Side-chain swaps in a nanobody against the molybdopterin synthase sulfur carrier subunit

The target was the molybdopterin synthase sulfur carrier subunit from an Acidobacteriota bacterium: MSIKVLFFASLADLTGMRETEVDSRAHTSVASIYTKFARDFPRLEEHRASLLYAVNSEFVQPDSPVHDGDEVAFFPPVSGG

The starting binder was a nanobody of 122 residues: QVQLQESGGGLVQPGGSLRLSCAASGFTGIVLAMFWVRQAPGEGREWVSVILGDGGVTYYADSVKGRFTIARDNVKNTLYLLMDSLKSDDTAVYYCAAYLSSYETGRRSTHWGQGTQVTVSS

Predicted starting complex, target first:
């Protein structure tokens, strides 16, 4: 029972992975998944305020629910400079 | 009213090229991302490419990386997808989309075009 997790651009660099999985039973929202990884990779918190979240190829709000078999993607915020 | 209209799809032989265009108007907020997804018959939607903000940051699905190029013309307010080295697996309806944050409320919303068919067939 898993959720596929994709990290794009600088997020992949920060975590050292483009793709991974998490236990679907451990997470109720997209933001919960990001917070899990921020515990291991604290620099992810630098991006949180403007992060883009997606579920199954659609951008969503951070409180959007997740379910077993979903694909969750994180895109870093738009750079101002 | 946000409007997105795709064009440029069609029938092409394997190895061929196409340029998709997405004319955009009526944006009611800050553009966080514009993107292309595709859907083949009987399949789910698949990410193709994403361009963030004003066009400085781009992403590609592994299946199209090196073959497709996303670009945005901020003057014409048009999103492009340049597709080279097309394969039969690229056959799908291609949808343009925009993800905005409302000027007034900050609420985020996705707006979709109607799609354009790309068929790669020998």
């Amino acid at each position: 029972m898993s959720i596929k997790v994709l990290f794009f651009a600088s997020l992949a660099d920060l975590t050292g992975m483009r793709e991974t999985e998490v236990d679907s039973r451990a997470h109720t929202s997209v933001a919960s998944i990001y917070t899990k990884f921020a515990r291991d990779f604290p620099r992810l918190e630098e991006h949180r305020a403007s992060l883009l979240y997606a579920v199954n190829s659609e951008f969503v709000q951070p409180d959007s629910p997740v379910h077993d078999g979903d694909e969750v993607a994180f895109f870093p915020p738009v750079s101002g400079g | 009213q946000v409007q997105l209209q795709e064009s440029g799809g069609g029938l092409v032989q394997p190895g061929g090229s196409l340029r998709l265009s997405c004319a955009a108007s009526g944006f009611t907020g800050i553009v966080l991302a514009m993107f292309w997804v595709r859907q083949a018959p009987g399949e789910g939607r698949e990410w193709v490419s994403v361009i963030l903000g004003d066009g400085g940051v781009t992403y590609y699905a592994d299946s199209v990386k090196g073959r497709f190029t996303i670009a945005r013309d901020n003057v014409k307010n048009t999103l492009y997808l340049l597709m080279d080295s097309l394969k039969s697996d690229d056959t799908a309806v291609y949808y343009c989309a925009a993800y905005l944050s409302s000027y007034e409320t900050g609420r985020r919303s996705t707006h979709w075009g109607q799609g354009t068919q790309v068929t790669v067939s020998s």

The site combined a largely hydrophobic strand surface, including target Phe8, Leu52, Ala54, Ala73 and Phe75, with loops carrying Arg18, the stretch from Asn56 to Phe59, and the tail from Pro77 to Gly81. All structures and binding effects here were predicted from computer models, and none was measured. Numbering runs sequentially along each chain and follows no antibody scheme. Each candidate was made from the best design so far, the incumbent, and compared with it.

The first candidate carried L32Q in CDR1, V50I and Y59W in CDR2, and R108N in CDR3. Following these swaps, predicted binding was essentially unaltered. Neither the starting nanobody nor this variant could be placed reliably on the target, so there were no trustworthy contacts to compare. The start remained the incumbent.

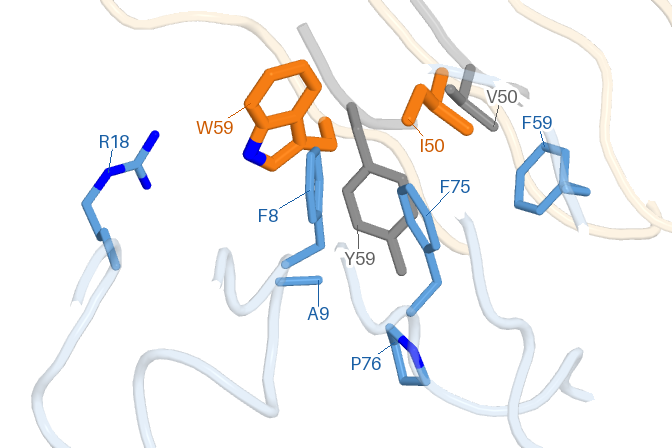
Y59W and V50I near target Phe8, Phe59 and Phe75, with old side chains in gray, new ones in orange and target residues in blue. Dashes in these pictures mark polar contacts in a single prediction; the discussion ignores those that don't recur across predictions.

For R108W with T110I, the prediction was weaker binding than the incumbent's. The pair replaced a charge and a hydroxyl in CDR3 with hydrophobic groups, but the binding mode stayed uncertain and offered no explanation. Both were dropped.

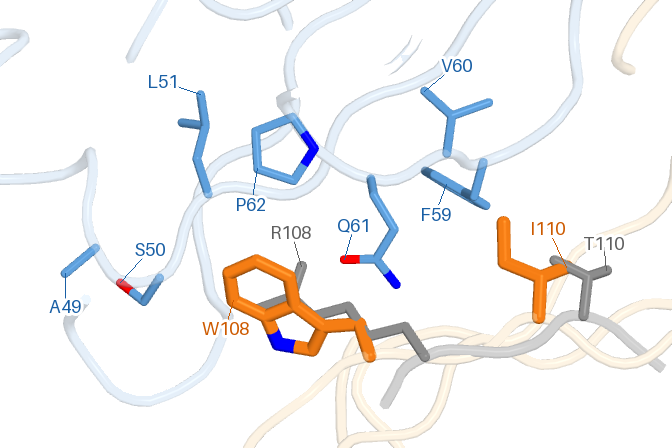
R108W and T110I with target Leu51, Phe59, Val60 and Gln61.

L32W with Y99W was likely a setback, according to the models. Putting a broad indole ring into both CDR1 and CDR3 still left the nanobody without a defined orientation, and the pair was not kept.

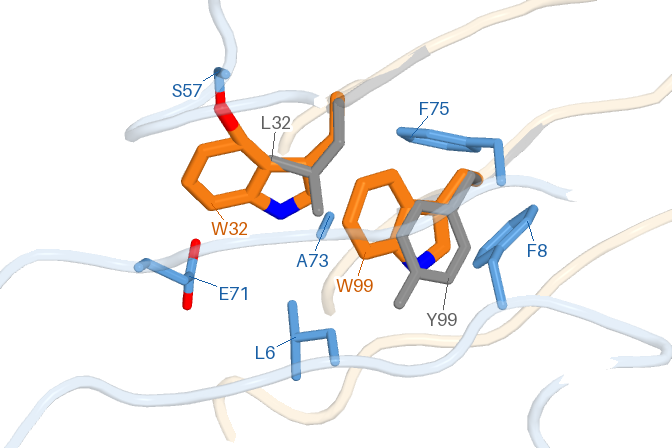
Y99W and L32W near target Phe8, Ser57 and Phe75, with the old binder laid onto the new pose.

The F35Y and T110V variant was predicted to bind about as well as the incumbent. It added a hydroxyl in CDR1 and removed one in CDR3, with little change in shape. No dependable interface emerged, and the start stayed in place.

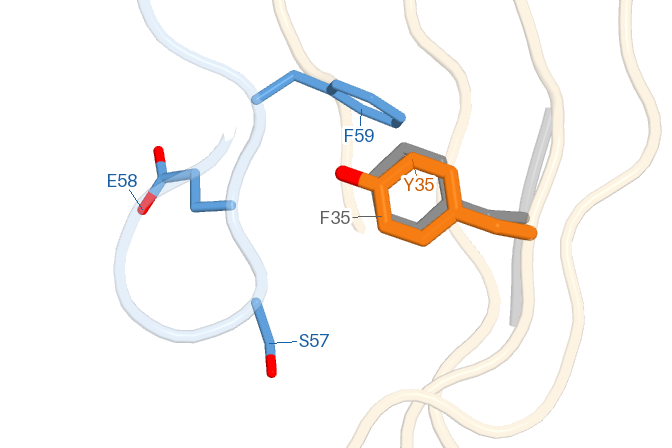
F35Y beside target Ser57, Glu58 and Phe59.

Next came F35Y, L52G, S102D and Y103P. Here the swaps raised predicted binding, and the nanobody took up a well-defined pose. Binder Tyr35 lay against target Phe59 and hydrogen-bonded to its backbone, a dual role that suits a ring bearing a hydroxyl. Gly52 in CDR2 only grazed target Val78, while Asp102 and Pro103 in CDR3 made no lasting contact. Removing the leucine may have made room for the target's tail, and proline may have stiffened CDR3, but the contributions could not be separated. All four went into the new incumbent.

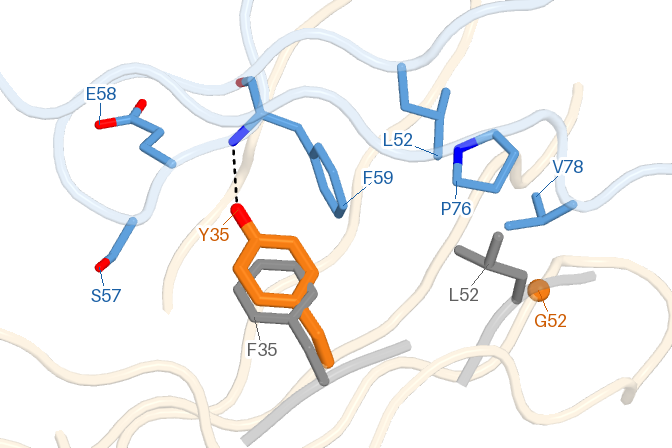
F35Y and L52G with target Leu52, Phe59 and Val78.

Following G52E and T110N, computed binding was about the same, although the pose differed. Binder Glu52 now met target Phe8, hydrogen-bonded to the Ala9 backbone and formed a salt bridge with Arg18. Binder Thr110 had rested on target Glu58 and bonded to the Phe59 backbone, whereas the asparagine engaged the target's tail from Pro76 to Ser79. One set of polar contacts had apparently been traded for a comparable one, and the incumbent stood.

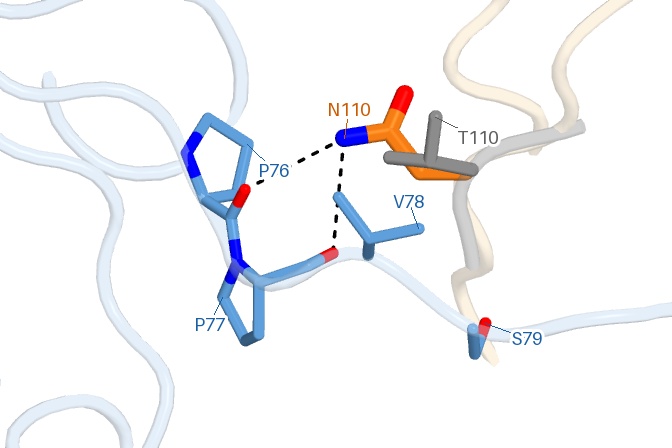
T110N near target Pro76 to Ser79, with the old binder superposed on the new pose.

For L32Y, D54Y, Y59H and T110F together, the models called binding weakened. In the incumbent, binder Tyr59 lay against target Phe8 and Phe75, binder Thr110 bonded to the target backbone, and binder Leu32 and Asp54 skimmed the tail. The variant had no reliable placement. Added aromatic bulk or the loss of those contacts could have been responsible, and the set was discarded.

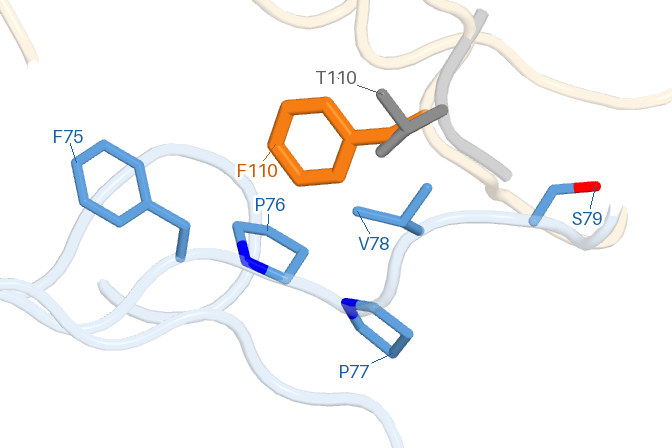
T110F near target Phe75 to Ser79, with the old binder laid onto the new pose.

Y59L with Y99W was predicted to be a large improvement. Binder Leu59 kept the tyrosine's contact with target Phe75 and exchanged Phe8 for Pro76 and Val78, nonpolar partners that suit an aliphatic side chain. Binder Trp99 covered target Leu52 and Phe59 as Tyr99 had, but gave up the packing and backbone hydrogen bond at target Val60.

The surroundings adjusted too. Binder Tyr35 moved its hydrogen bond from the backbone of target Phe59 to that of Ser57, and framework Trp47 and Asp62 reached target Phe8 and Arg18, respectively. Binder Arg45 lost a bond to target Ser57, and binder Val50 eased off target Phe59. A better overall seating on the hydrophobic surface seemed the likeliest reason, though neither swap could claim it alone. Both were carried forward.

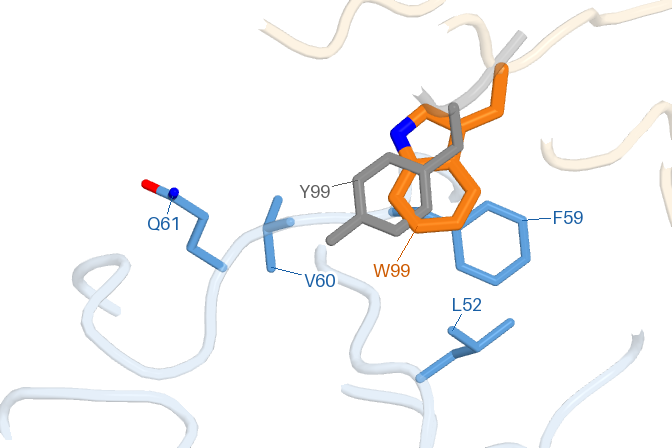
Y99W with target Leu52, Phe59, Val60 and Gln61.

The V57A and L59Y variant was expected to bind worse. Binder Ala57 kept the valine's contact with target Val78 and added a main-chain hydrogen bond to it. Binder Tyr59 retained the leucine's partners, reached target Ala9 and bonded to the Pro77 backbone. Although framework Trp112 came away from target Ser57, the contacts mostly looked richer and did not explain the decline. The incumbent was retained.

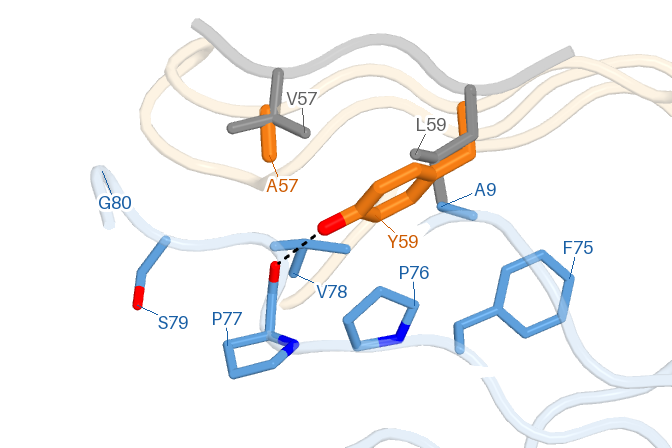
L59Y and V57A with target Ala9, Phe75, Pro77 and Val78.

Another candidate combined Y35H, V50L, G52F and D54N. Here the swaps lowered predicted binding sharply, and no convincing pose remained. They altered binder Tyr35 and Asp54, which had bonded to the backbone of target Ser57 and Gly80, and enlarged two CDR2 residues that had just brushed target Val78. Disturbed hydrogen bonding and crowding were both plausible causes. None was kept.

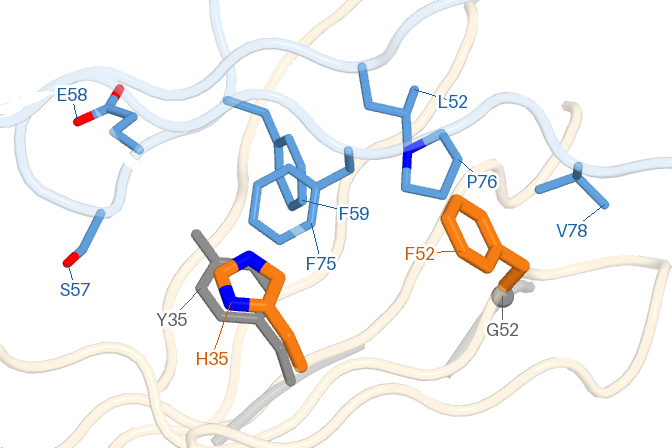
Y35H and G52F with target Ser57, Phe59, Phe75 and Val78.

Following Y35F and T110N, modelled binding was little changed. Binder Phe35 still lay on target Phe59 but, lacking the hydroxyl, lost the bond to target Ser57. Binder Asn110 stayed against target Glu58 and added a bond to the Phe59 backbone, while binder Arg45 picked up target Ser57. The hydroxyl thus seemed dispensable, at least where other bonds could compensate. The incumbent kept Tyr35 and Thr110.

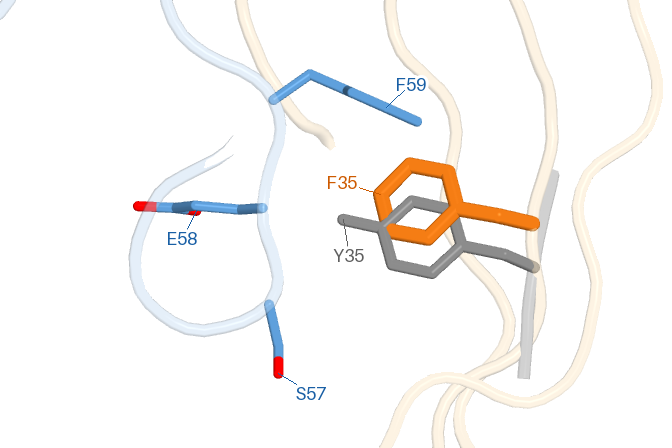
Y35F beside target Ser57, Glu58 and Phe59.

For V57A with L59V, the prediction was improved binding. Binder Ala57 again made the main-chain hydrogen bond with target Val78. Binder Val59 sat on target Phe8 and Phe75, releasing the leucine's contacts with Pro76 and Val78. Binder Trp47 gained target Ala73, and binder Val50 settled onto target Phe59 and Phe75.

This candidate differed from the V57A and L59Y variant only at binder position 59, so alongside Ala57 the models preferred valine to tyrosine. The Ala57 bond and the extra packing had appeared in both, which suggested that the difference lay in how a compact side chain fitted against the target's rings. The pair became part of the incumbent.

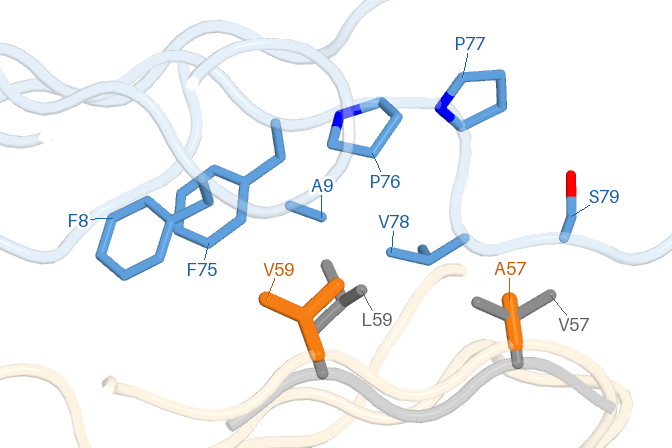
L59V and V57A with target Phe8, Phe75 and Val78.

The combination of G52E, V59Y, W99Y and T110N was computed to be a major setback. As in the earlier candidate with Glu52 and Asn110, the nanobody sat differently, with the glutamate paired to target Arg18 and the asparagine bonded to the tail. Binder residue 99 left target Leu52 and Phe59 for Ala9, Ser10 and Pro76, and binder residue 59 exchanged target Phe75 for Arg18. The new polar contacts presumably could not repay the lost hydrophobic packing, and the set was rejected.

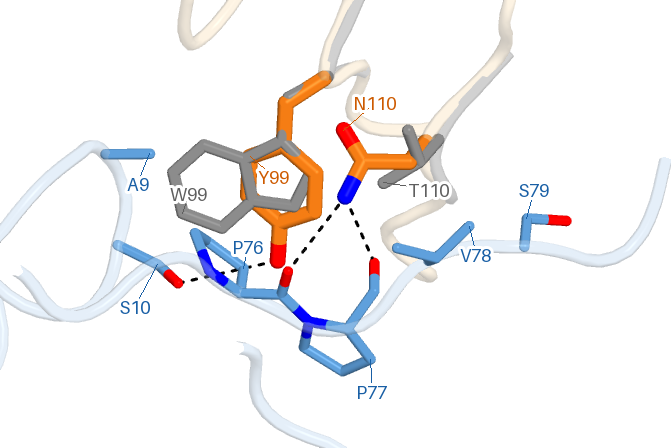
T110N and W99Y near target Ala9, Ser10, Pro76 and Pro77, with the old binder superposed on the new pose.

The Y35L, D54P, V59A and W99Q variant was predicted to bind far worse, and could not be positioned with any certainty. It removed two binder rings that had met target Phe59, trimmed the valine lying on target Phe8 and Phe75, and put proline where aspartate had held the tail. With so much changed, no single cause could be assigned. The incumbent stood.

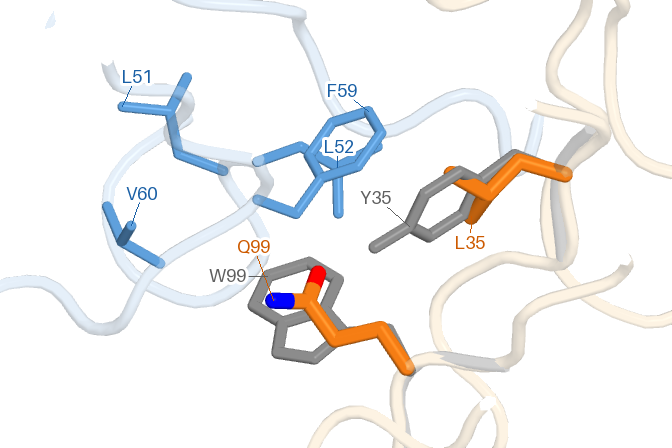
W99Q and Y35L near target Leu52 and Phe59, with the old binder laid onto the new pose.

Y35I was then paired with G52H. Here the swaps lowered expected binding steeply, again leaving the pose unresolved. Isoleucine offered neither the ring nor the hydroxyl that binder Tyr35 had presented to target Phe59 and Ser57, and histidine added bulk where glycine had lain close to target Val78. Either could have mattered, and neither was kept.

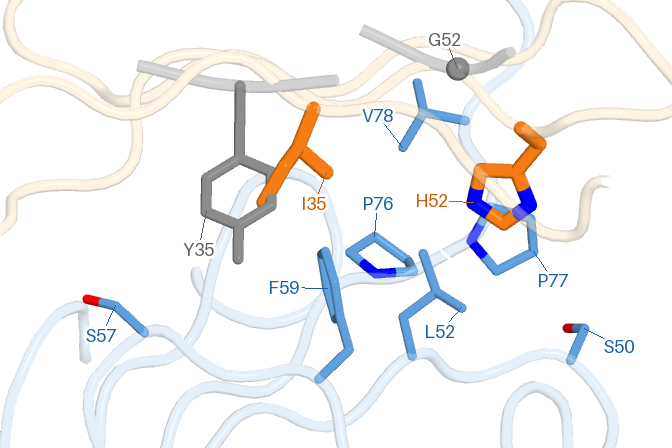
Y35I and G52H with target Ser57, Phe59 and Val78.

Following V50L and W99I, predicted binding was greatly reduced. Binder Leu50 touched target Leu52 and Phe59, where valine had touched Phe59 and Phe75, and binder Ile99 kept the tryptophan's partners. The pose shifted, however, and binder Tyr35 and Arg45 lost their bonds to the backbone of target Ser57 and Asn56, while binder Arg108 found new ones at target Leu51 and Gln61. Both swaps preserved hydrophobicity, so shape probably mattered here. The incumbent was unchanged.

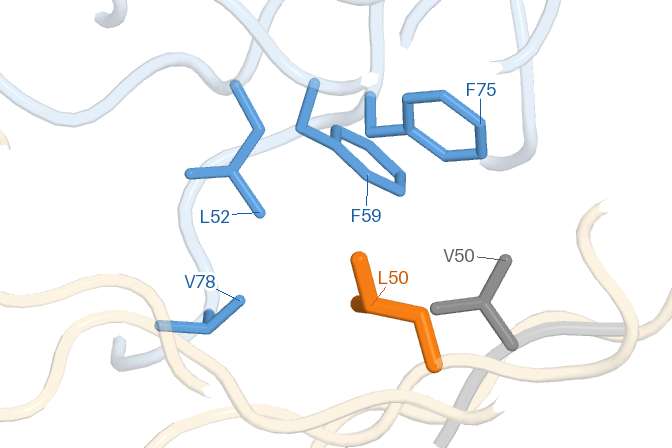
V50L with target Leu52, Phe59, Phe75 and Val78.

For A33Y, Y35W, V59I and T110R, the models called binding much weaker. Binder Tyr33 pressed on target Leu52, Phe59 and Val78, a surface the alanine had hardly reached. Binder Trp35 preserved the tyrosine's contacts, Ile59 spread onto target Ala9, Pro76 and Val78, and binder Arg110 added a bond to the target Phe59 backbone. These gains did not account for the result. Binder Trp99 slid from target Leu52 toward Val60, perhaps a sign of crowding, and the candidate was set aside.

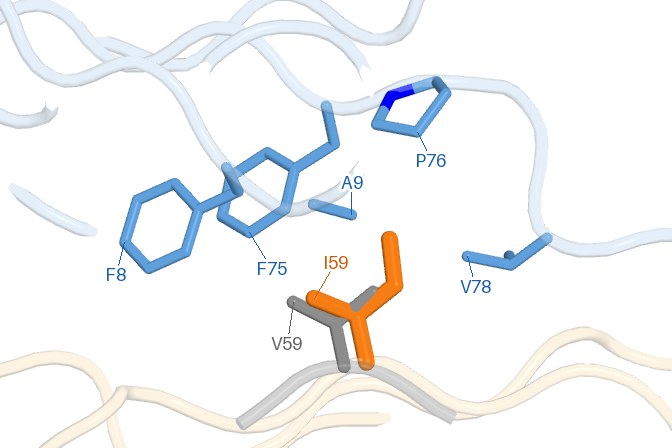
V59I with target Phe8, Ala9, Phe75, Pro76 and Val78.

Y35F, A57S, V59I and R108I were likely a severe setback, by the same predictions. Binder Phe35 lost its hold on target Phe59 and only skimmed target Ser57, while the serine at binder position 57 let go of target Val78. Binder Ile59 added target Ala9, and binder Ile108 moved onto target Phe59 as binder Trp47 and Val50 left it. The packing around that ring seemed to have come apart, though Phe35 had been tolerated in other company. Nothing was carried forward.

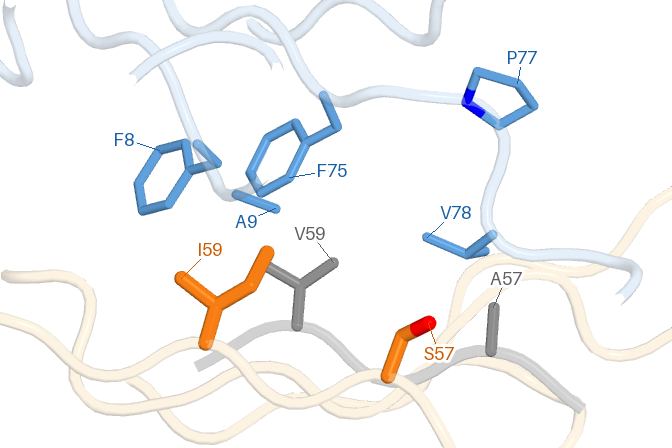
V59I and A57S with target Phe8, Ala9, Phe75 and Val78.

The G52F and W99F variant was expected to bind much worse. Binder Phe52 reached target Leu52, Phe75 and Val78, while the smaller ring at binder position 99 kept target Phe59 but traded Leu52 for Val60. Binder Asp54 and Ala57 lost their hydrogen bonds to target Gly80 and Val78, consistent with a bulky residue 52 displacing the tail, although that swap was not isolated. The incumbent held.

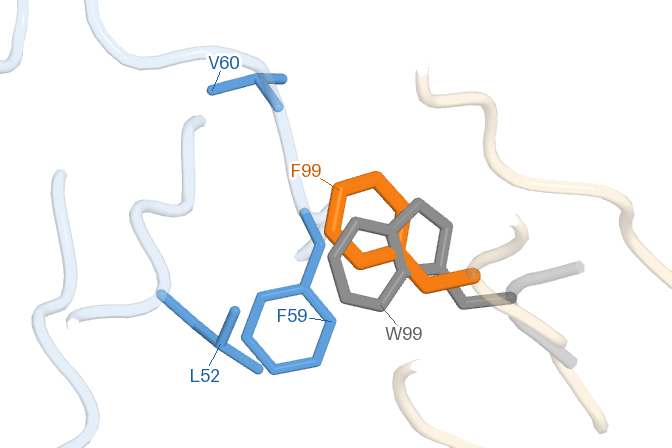
W99F with target Leu52, Phe59 and Val60.

The best design overall was the one produced by V57A and L59V. It differed from the start by F35Y, L52G, V57A, Y59V, Y99W, S102D and Y103P, had a confidently modelled interface, and was predicted to bind far better.

Its sequence was: QVQLQESGGGLVQPGGSLRLSCAASGFTGIVLAMYWVRQAPGEGREWVSVIGGDGGATVYADSVKGRFTIARDNVKNTLYLLMDSLKSDDTAVYYCAAWLSDPETGRRSTHWGQGTQVTVSS

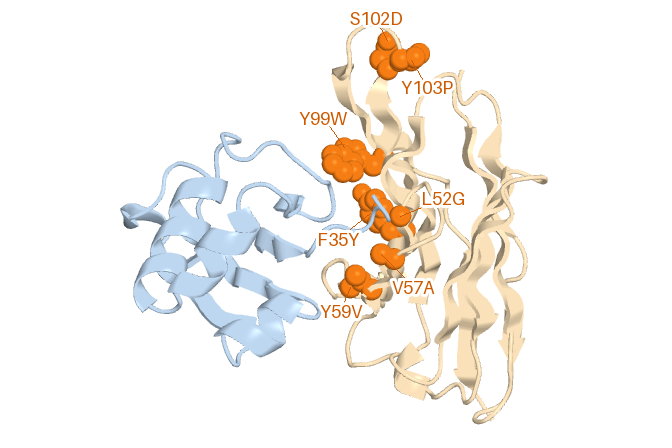
The whole final complex, with the target in pale blue, the binder in pale orange and side chains that differ from the start as orange spheres.

What the predictions favored was a close hydrophobic fit around target Phe59, Phe75 and Phe8. Framework Trp47 spanned all three rings, helped by compact valines at binder positions 50 and 59. Tryptophan at binder position 99 covered target Leu52 and Phe59, and binder position 35 suited tyrosine, with phenylalanine tolerated in one setting. Beside the target's tail, the favored CDR2 had small residues, Gly52 and Ala57, with Ala57 and Asp54 bonding to the target backbone. Around the edge, binder Arg45 bonded to target Asn56, binder Asp62 formed a salt bridge with target Arg18, and binder Thr110 and Trp112 met target Glu58. The framework roles were read from the model and never tested by swaps.

The predictions went against candidates with a ring at binder position 52, leucine at 50, an aliphatic residue, histidine or tryptophan at 35, or a replacement for Trp99 once the interface had formed. Those swaps all came in groups, so the cleanest lesson was the preference for valine over tyrosine at binder position 59. Extra bulk often added contacts while predicted binding fell, and the models favored side chains that filled the site while leaving the backbone hydrogen bonds along its edges intact.